Q: The target is the DUF3263 domain-containing protein from Rothia.

Target sequence: MESEREPTGEVIDAMEQPLSDEDGFEEKTDETREPESDTPTSALTDIEAAIIGLEKRRWKYPGAKEQAIRQQLSLSPIAYYQLLNTMIDTPRVIAVEPALTRRLREHRDNG

Starting minibinder: SEEEIEKELLRFIYEFLEEGKDMSKEELIKEFRLYVKYGIASTGDKEIVKLYYKMFEMLIKIIEEQ

Predicted complex (target, then binder):
């Protein structure tokens, strides 16, 4: 086995979220078009959005995700996964991330 | 090395057990199983999947010793 201390080898630079530089249209639509409403574009709470963000990352080692959970969200892993488990069954969250929540439910229920 | 990886897995396991010290063994195993399933969902690397399963087996052995 190789050393697990390759956190430097996973420089986020390679994943600078560049993929969606052409899909900016959707985000513009959400901001420019909407009523001055307070919530349609913010259907997720700050913590829910942060959890979704961490679920969209790829993690190289068991434990790395949990370290980020503690450092970035100040949550214990147990609390994090209890929230995630509830979120992927919540219609409001499913509406925001239908593919991600479906995949997570599949792993929870069948994996 | 494999020994270093196992040490890191044990460290995480003991941190997890400390967080869940007020939970029953059955609840703790249930929560850890969910953690493993969600962790596997967030990687595309079969070697990492093996580490998640190894870690779960290690947790079970530790709990059974208590």

A: All structures and binding outcomes here come from computation, not measurement.

Q: Round 1 is Tyr38Val. The binder's Tyr38 nestles among target Tyr81, Leu84, Asn85, Ile88, Leu104 and Arg108, hydrogen-bonding to Asn85. Does binding get worse or better?

A: Far worse, the prediction says. The variant has no reliable placement on the target, probably because valine is too small for this largely hydrophobic pocket.

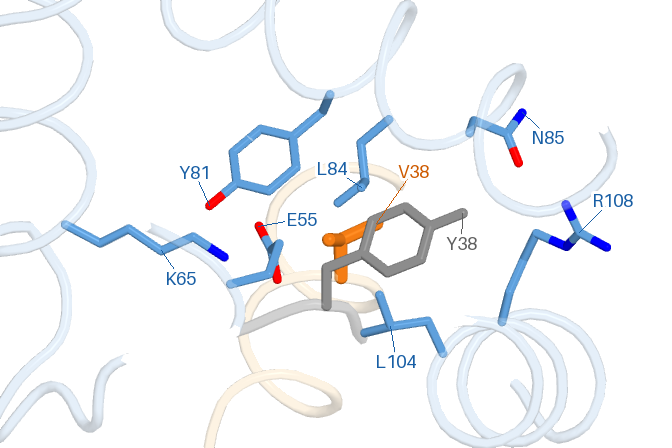
Tyr38Val near target Tyr81, Leu84 and Leu104, with the old side chain gray, the new one orange and target residues blue. These views use one predicted model apiece and draw its polar contacts as dashes; a bond that most other predictions lack is treated as absent in the text.

Q: Round 2 changes binder Ser1, a loop residue without lasting target contact. Tell me if Ser1Leu compromises binding.

A: No, predicted binding is intact. Leucine finds no steady partner either, which may explain the tie. The mutation is not kept.

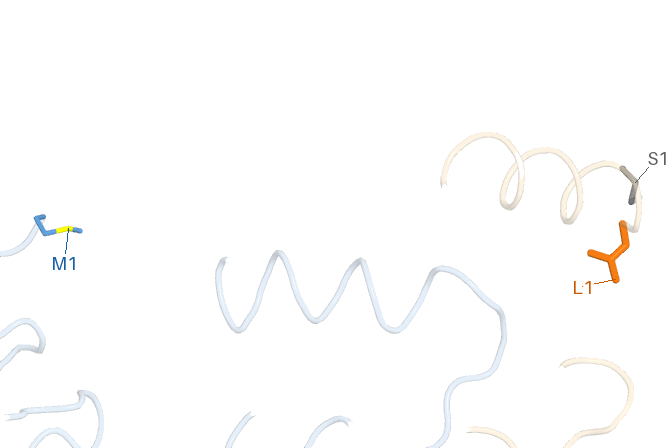
Ser1Leu, shown with target Met1.

Q: In the binder's third helix, Ile48 touches target Lys60, Tyr61 and Pro62. Evaluate Ile48Val for round 3.

A: There is no discernible effect on predicted affinity. Valine reaches only Lys60, and binder Leu34 loses target Arg108, so the missing contacts seem dispensable here. Ile48 stays.

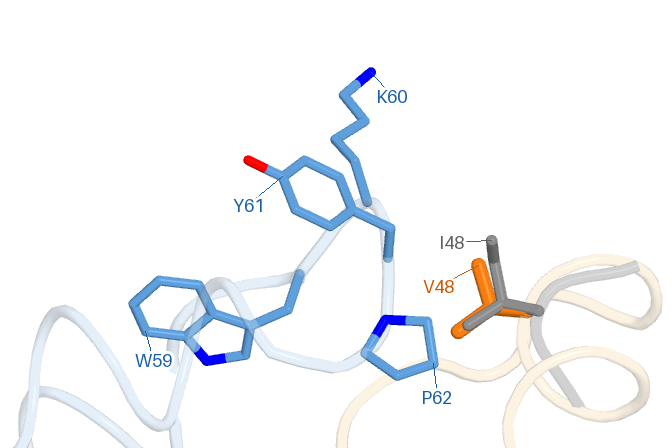
Ile48Val beside target Lys60, Tyr61 and Pro62.

Q: On the same helix, Tyr52 rests against target Pro62. Should round 4's Tyr52Val go into affinity maturation?

A: No; it is predicted to undermine binding, and the bound arrangement becomes uncertain. Aromatic rings stack well against proline, and valine probably cannot replace that broad face.

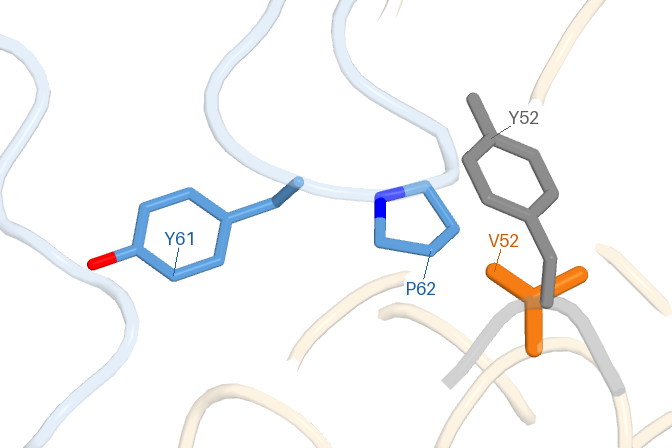
Tyr52Val laid onto the earlier design's pose, near target Tyr61 and Pro62.

Q: Round 5 returns to binder Tyr38, in its pocket beside target Asn85. Report the expected outcome of Tyr38Gln relative to the running best.

A: Binding is expected to be severely impaired, with no dependable pose. Glutamine can hydrogen-bond, but that apparently does not make up for the ring.

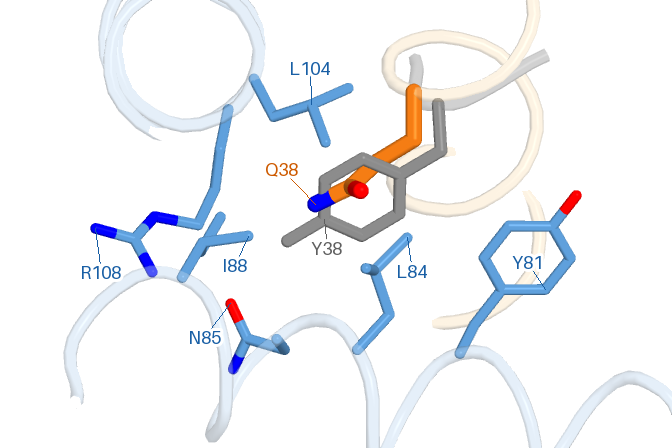
Tyr38Gln among target Tyr81, Asn85 and Leu104.

Q: Leu34, in the binder's second helix, leans on target Arg108. Is binding better or worse with Leu34Ser in round 6?

A: Worse, as modelled. Serine makes no stable contact, likely because it is too short and polar to cover the arginine's hydrocarbon stem.

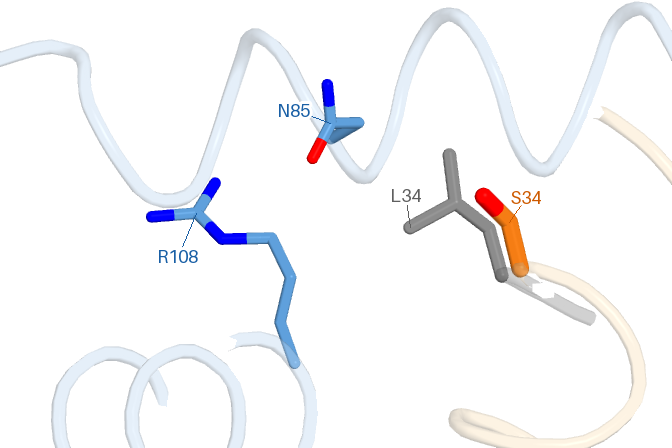
Leu34Ser near target Asn85 and Arg108.

Q: Round 7 is Phe12Leu, in the binder's first helix, where the ring lies against target Glu66. Does it compromise binding?

A: It doesn't; it greatly strengthens predicted binding and becomes the running best. Leu12 settles against target Pro62 and Gly63, while binder Glu31 gains a hydrogen bond to target Gln82. The smaller side chain may let the helices seat better.

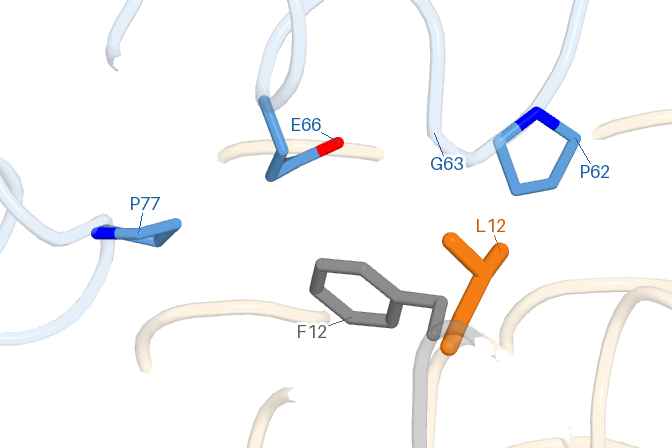
Phe12Leu with target Pro62, Gly63 and Glu66.

Q: With Leu12 carried forward, round 8 changes the binder's second-helix Glu31, now bonded to target Gln82. How does Glu31Trp affect affinity?

A: Computed affinity is about the same. Tryptophan spreads over target Tyr81, Gln82 and Asn85, but the hydrogen bond goes, as does binder Tyr38's packing against Asn85. Gains and losses may cancel, and Glu31 stays.

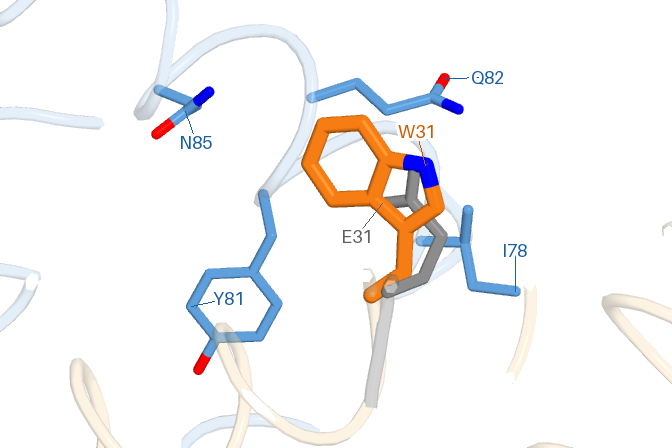
Glu31Trp beside target Tyr81, Gln82 and Asn85.

Q: Further along that helix, Ala41 touches target His107. Should round 9's Ala41Gly be adopted?

A: No; it badly undermines modelled binding. The His107 contact disappears, though a backbone hydrogen bond to target Arg58 appears. Losing the methyl group plausibly costs both packing and helix stability.

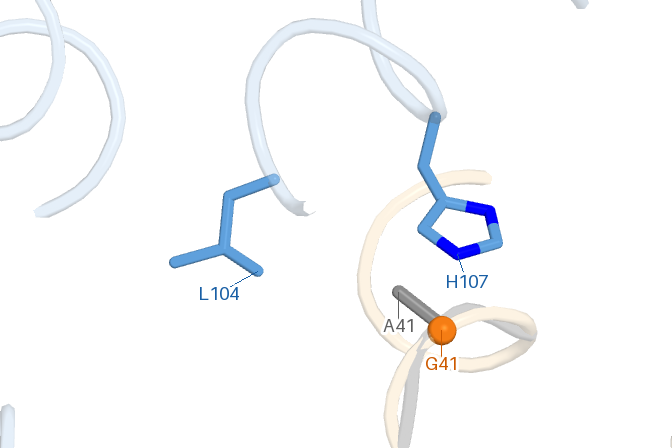
Ala41Gly near target Leu104 and His107.

Q: The binder's first-helix Phe16 covers target Ile78. What is expected of Phe16Val in round 10?

A: Binding is expected to be impaired relative to the running best. Valine only grazes Ile78, suggesting that this hydrophobic contact needs a longer reach.

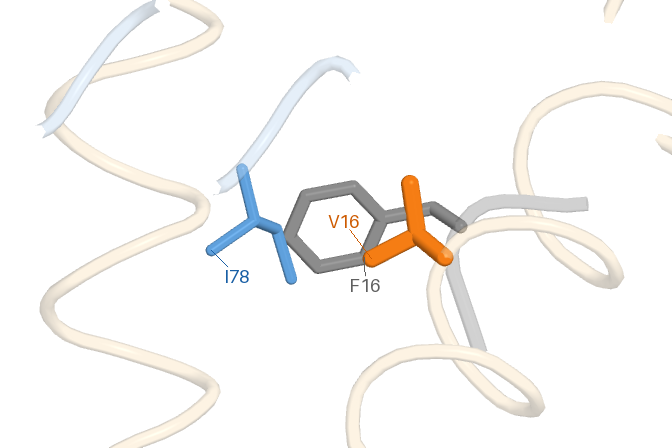
Phe16Val beside target Ile78.

Q: Round 11 is Ser42Glu. This serine, in the binder's second helix, hydrogen-bonds to target Lys65 and, backbone to backbone, to target Trp59. Worse or better?

A: Much worse, by prediction. Both bonds vanish, and the glutamate sits near target Glu55, where the negative charges probably repel.

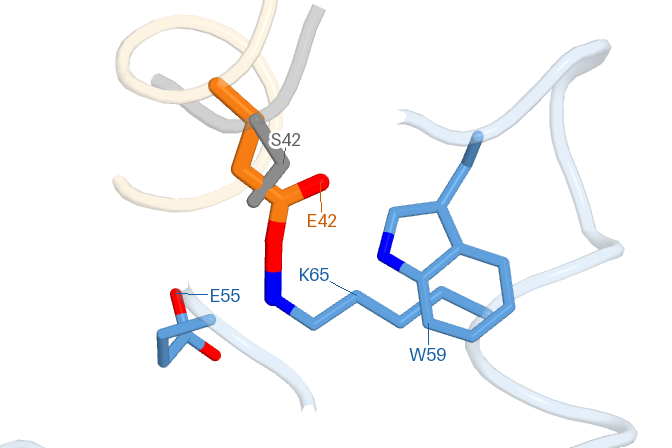
Ser42Glu with target Glu55, Trp59 and Lys65.

Q: Round 12 revisits binder Tyr52, the ring against target Pro62. Tell me if Tyr52Arg compromises binding.

A: Yes, predicted binding is heavily compromised. Arginine forms a salt bridge with target Glu66 and binder Ser42 presses against target Lys65, but binder positions 51 and 52 both leave Pro62. An ion pair seems a poor trade for covering the proline.

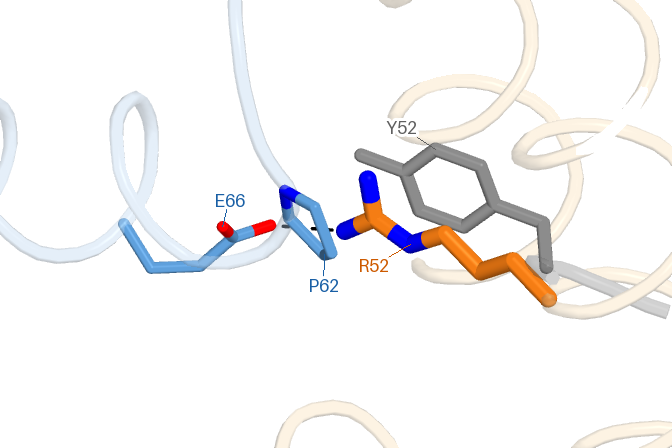
Tyr52Arg near target Pro62 and Glu66.

Q: The binder's second-helix Tyr35 lies against target Glu66 and Tyr81. Evaluate Tyr35Glu for round 13.

A: Computed affinity decreases sharply, and no trustworthy pose emerges. Likely causes are the lost ring and a negative charge brought close to Glu66.

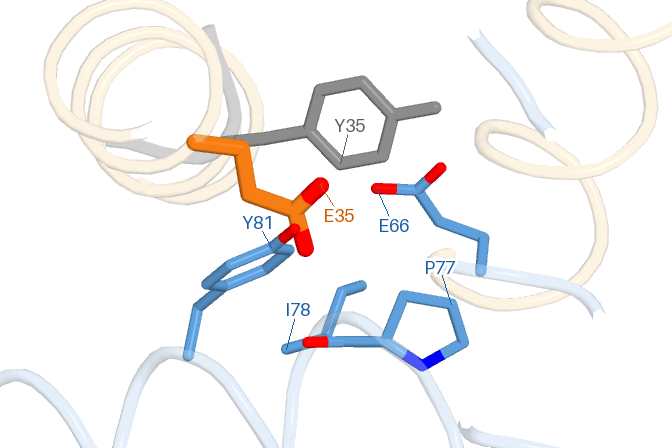
Tyr35Glu laid onto the earlier design's pose, near target Glu66 and Tyr81.

Q: In the running best, first-helix Leu9 has no persistent target contact. Should Leu9Phe, round 14, go forward?

A: No; it is predicted to weaken binding greatly. Phenylalanine and binder Met55 both gain contact with target Pro62, but binder Ile48 loses it, and binder Glu31's hydrogen bond to target Gln82 breaks. The added bulk may disturb the wider fit.

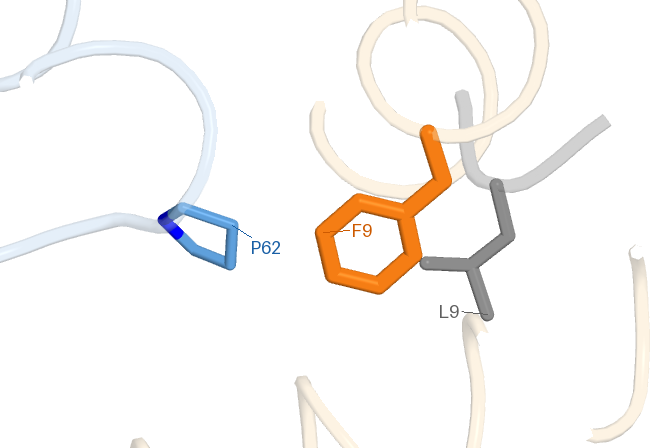
Leu9Phe beside target Pro62.

Q: Round 15 tries Glu31Lys, replacing the binder's hydrogen-bond partner for target Gln82. How should it compare with the running best?

A: Predicted binding is impaired. Lysine still touches Gln82 but forms no hydrogen bond and, unlike tryptophan, apparently offers no extra packing to compensate.

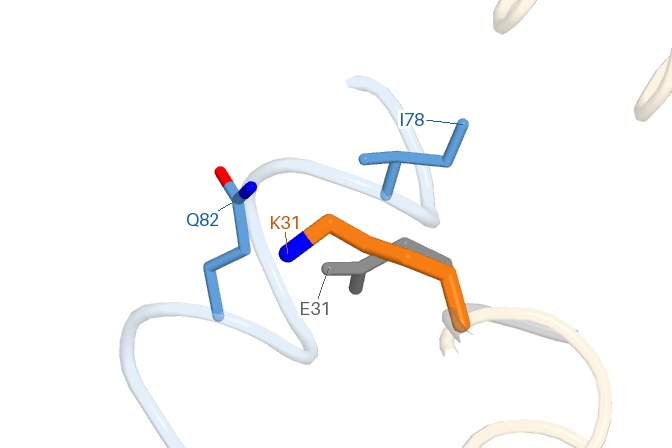
Glu31Lys near target Ile78 and Gln82.

Q: Round 16 returns to binder Ser42, bonded to target Trp59 and Lys65. Does binding get worse or better with Ser42Leu?

A: Worse, as computed. The binder shifts, and leucine trades those bonds for contact with target Leu100, Arg103 and Leu104. At target Glu66, binder Leu12 replaces Tyr35 and the like-charged Glu15 draws close, while binder Ile48 leaves target Pro62. As with glutamate, a larger residue seems unable to keep serine's bonding geometry.

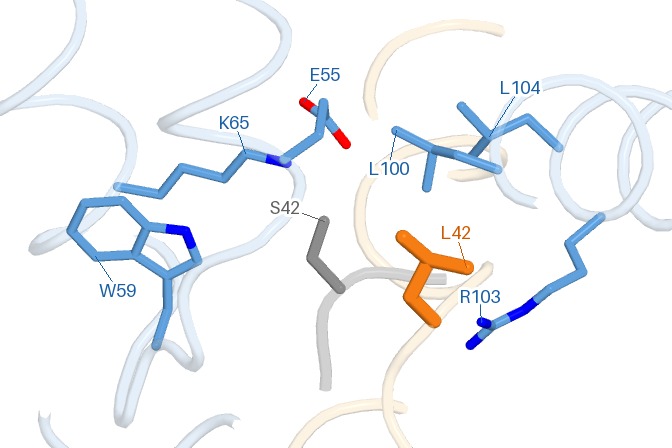
Ser42Leu with target Trp59, Lys65, Leu100, Arg103 and Leu104.

Q: Round 17 is Tyr38Phe. The binder's tyrosine fills its pocket and hydrogen-bonds to target Asn85. Does this mutation compromise binding?

A: It doesn't; it strengthens predicted binding and is kept. Phenylalanine retains the same pocket neighbours without the hydrogen bond, while binder Arg33 and Lys37 gain hydrogen bonds to the target backbone at Arg108 and Asn110, respectively. The ring appears to be what matters, and burying the hydroxyl may cost more than its bond repays.

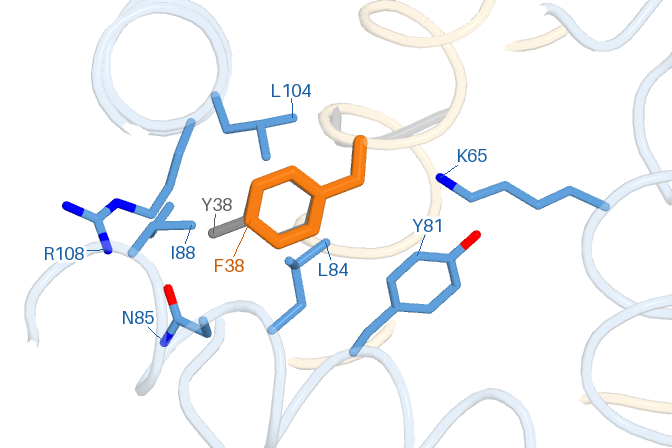
Tyr38Phe among target Tyr81, Leu84, Asn85, Ile88 and Leu104.

Q: Which design is best overall?

A: The one carrying Phe12Leu and Tyr38Phe. It is predicted to bind far better than the start, with a confidently modelled interface.

Final sequence: SEEEIEKELLRLIYEFLEEGKDMSKEELIKEFRLYVKFGIASTGDKEIVKLYYKMFEMLIKIIEEQ

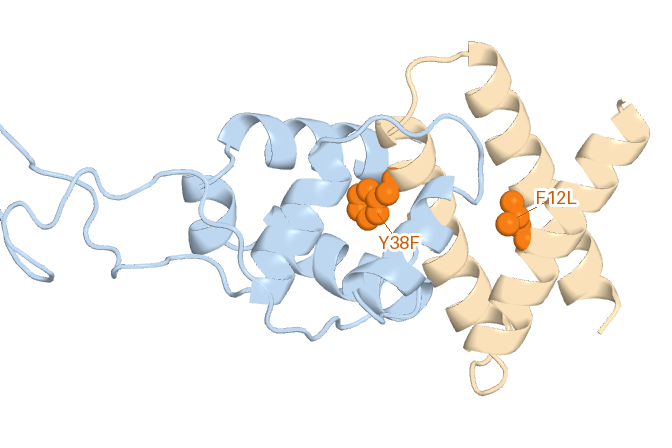
The final complex, with the target pale blue, the binder pale orange, and Phe12Leu and Tyr38Phe as orange spheres.

Q: What does this target want from a binder?

A: The predictions favor an aromatic ring at binder position 38, phenylalanine over tyrosine, in the pocket around target Tyr81, Leu84 and Leu104. Along the same binder helix, they favor Leu34, Tyr35 and Ala41 for packing and a small, hydrogen-bonding Ser42. Position 31 accepts glutamate or tryptophan more readily than lysine.

Around target Pro62, they prefer leucine to phenylalanine at binder positions 9 and 12, and tyrosine's ring at 52, while 48 tolerates valine. Target Ile78 is better served by a large hydrophobic side chain such as binder Phe16.

They argue against shrinking the side chains at binder positions 16, 34, 38, 41 and 52, putting acids at 35 or 42 near the target's glutamates, and crowding position 42. A new contact, even a salt bridge, may not repay the packing it displaces.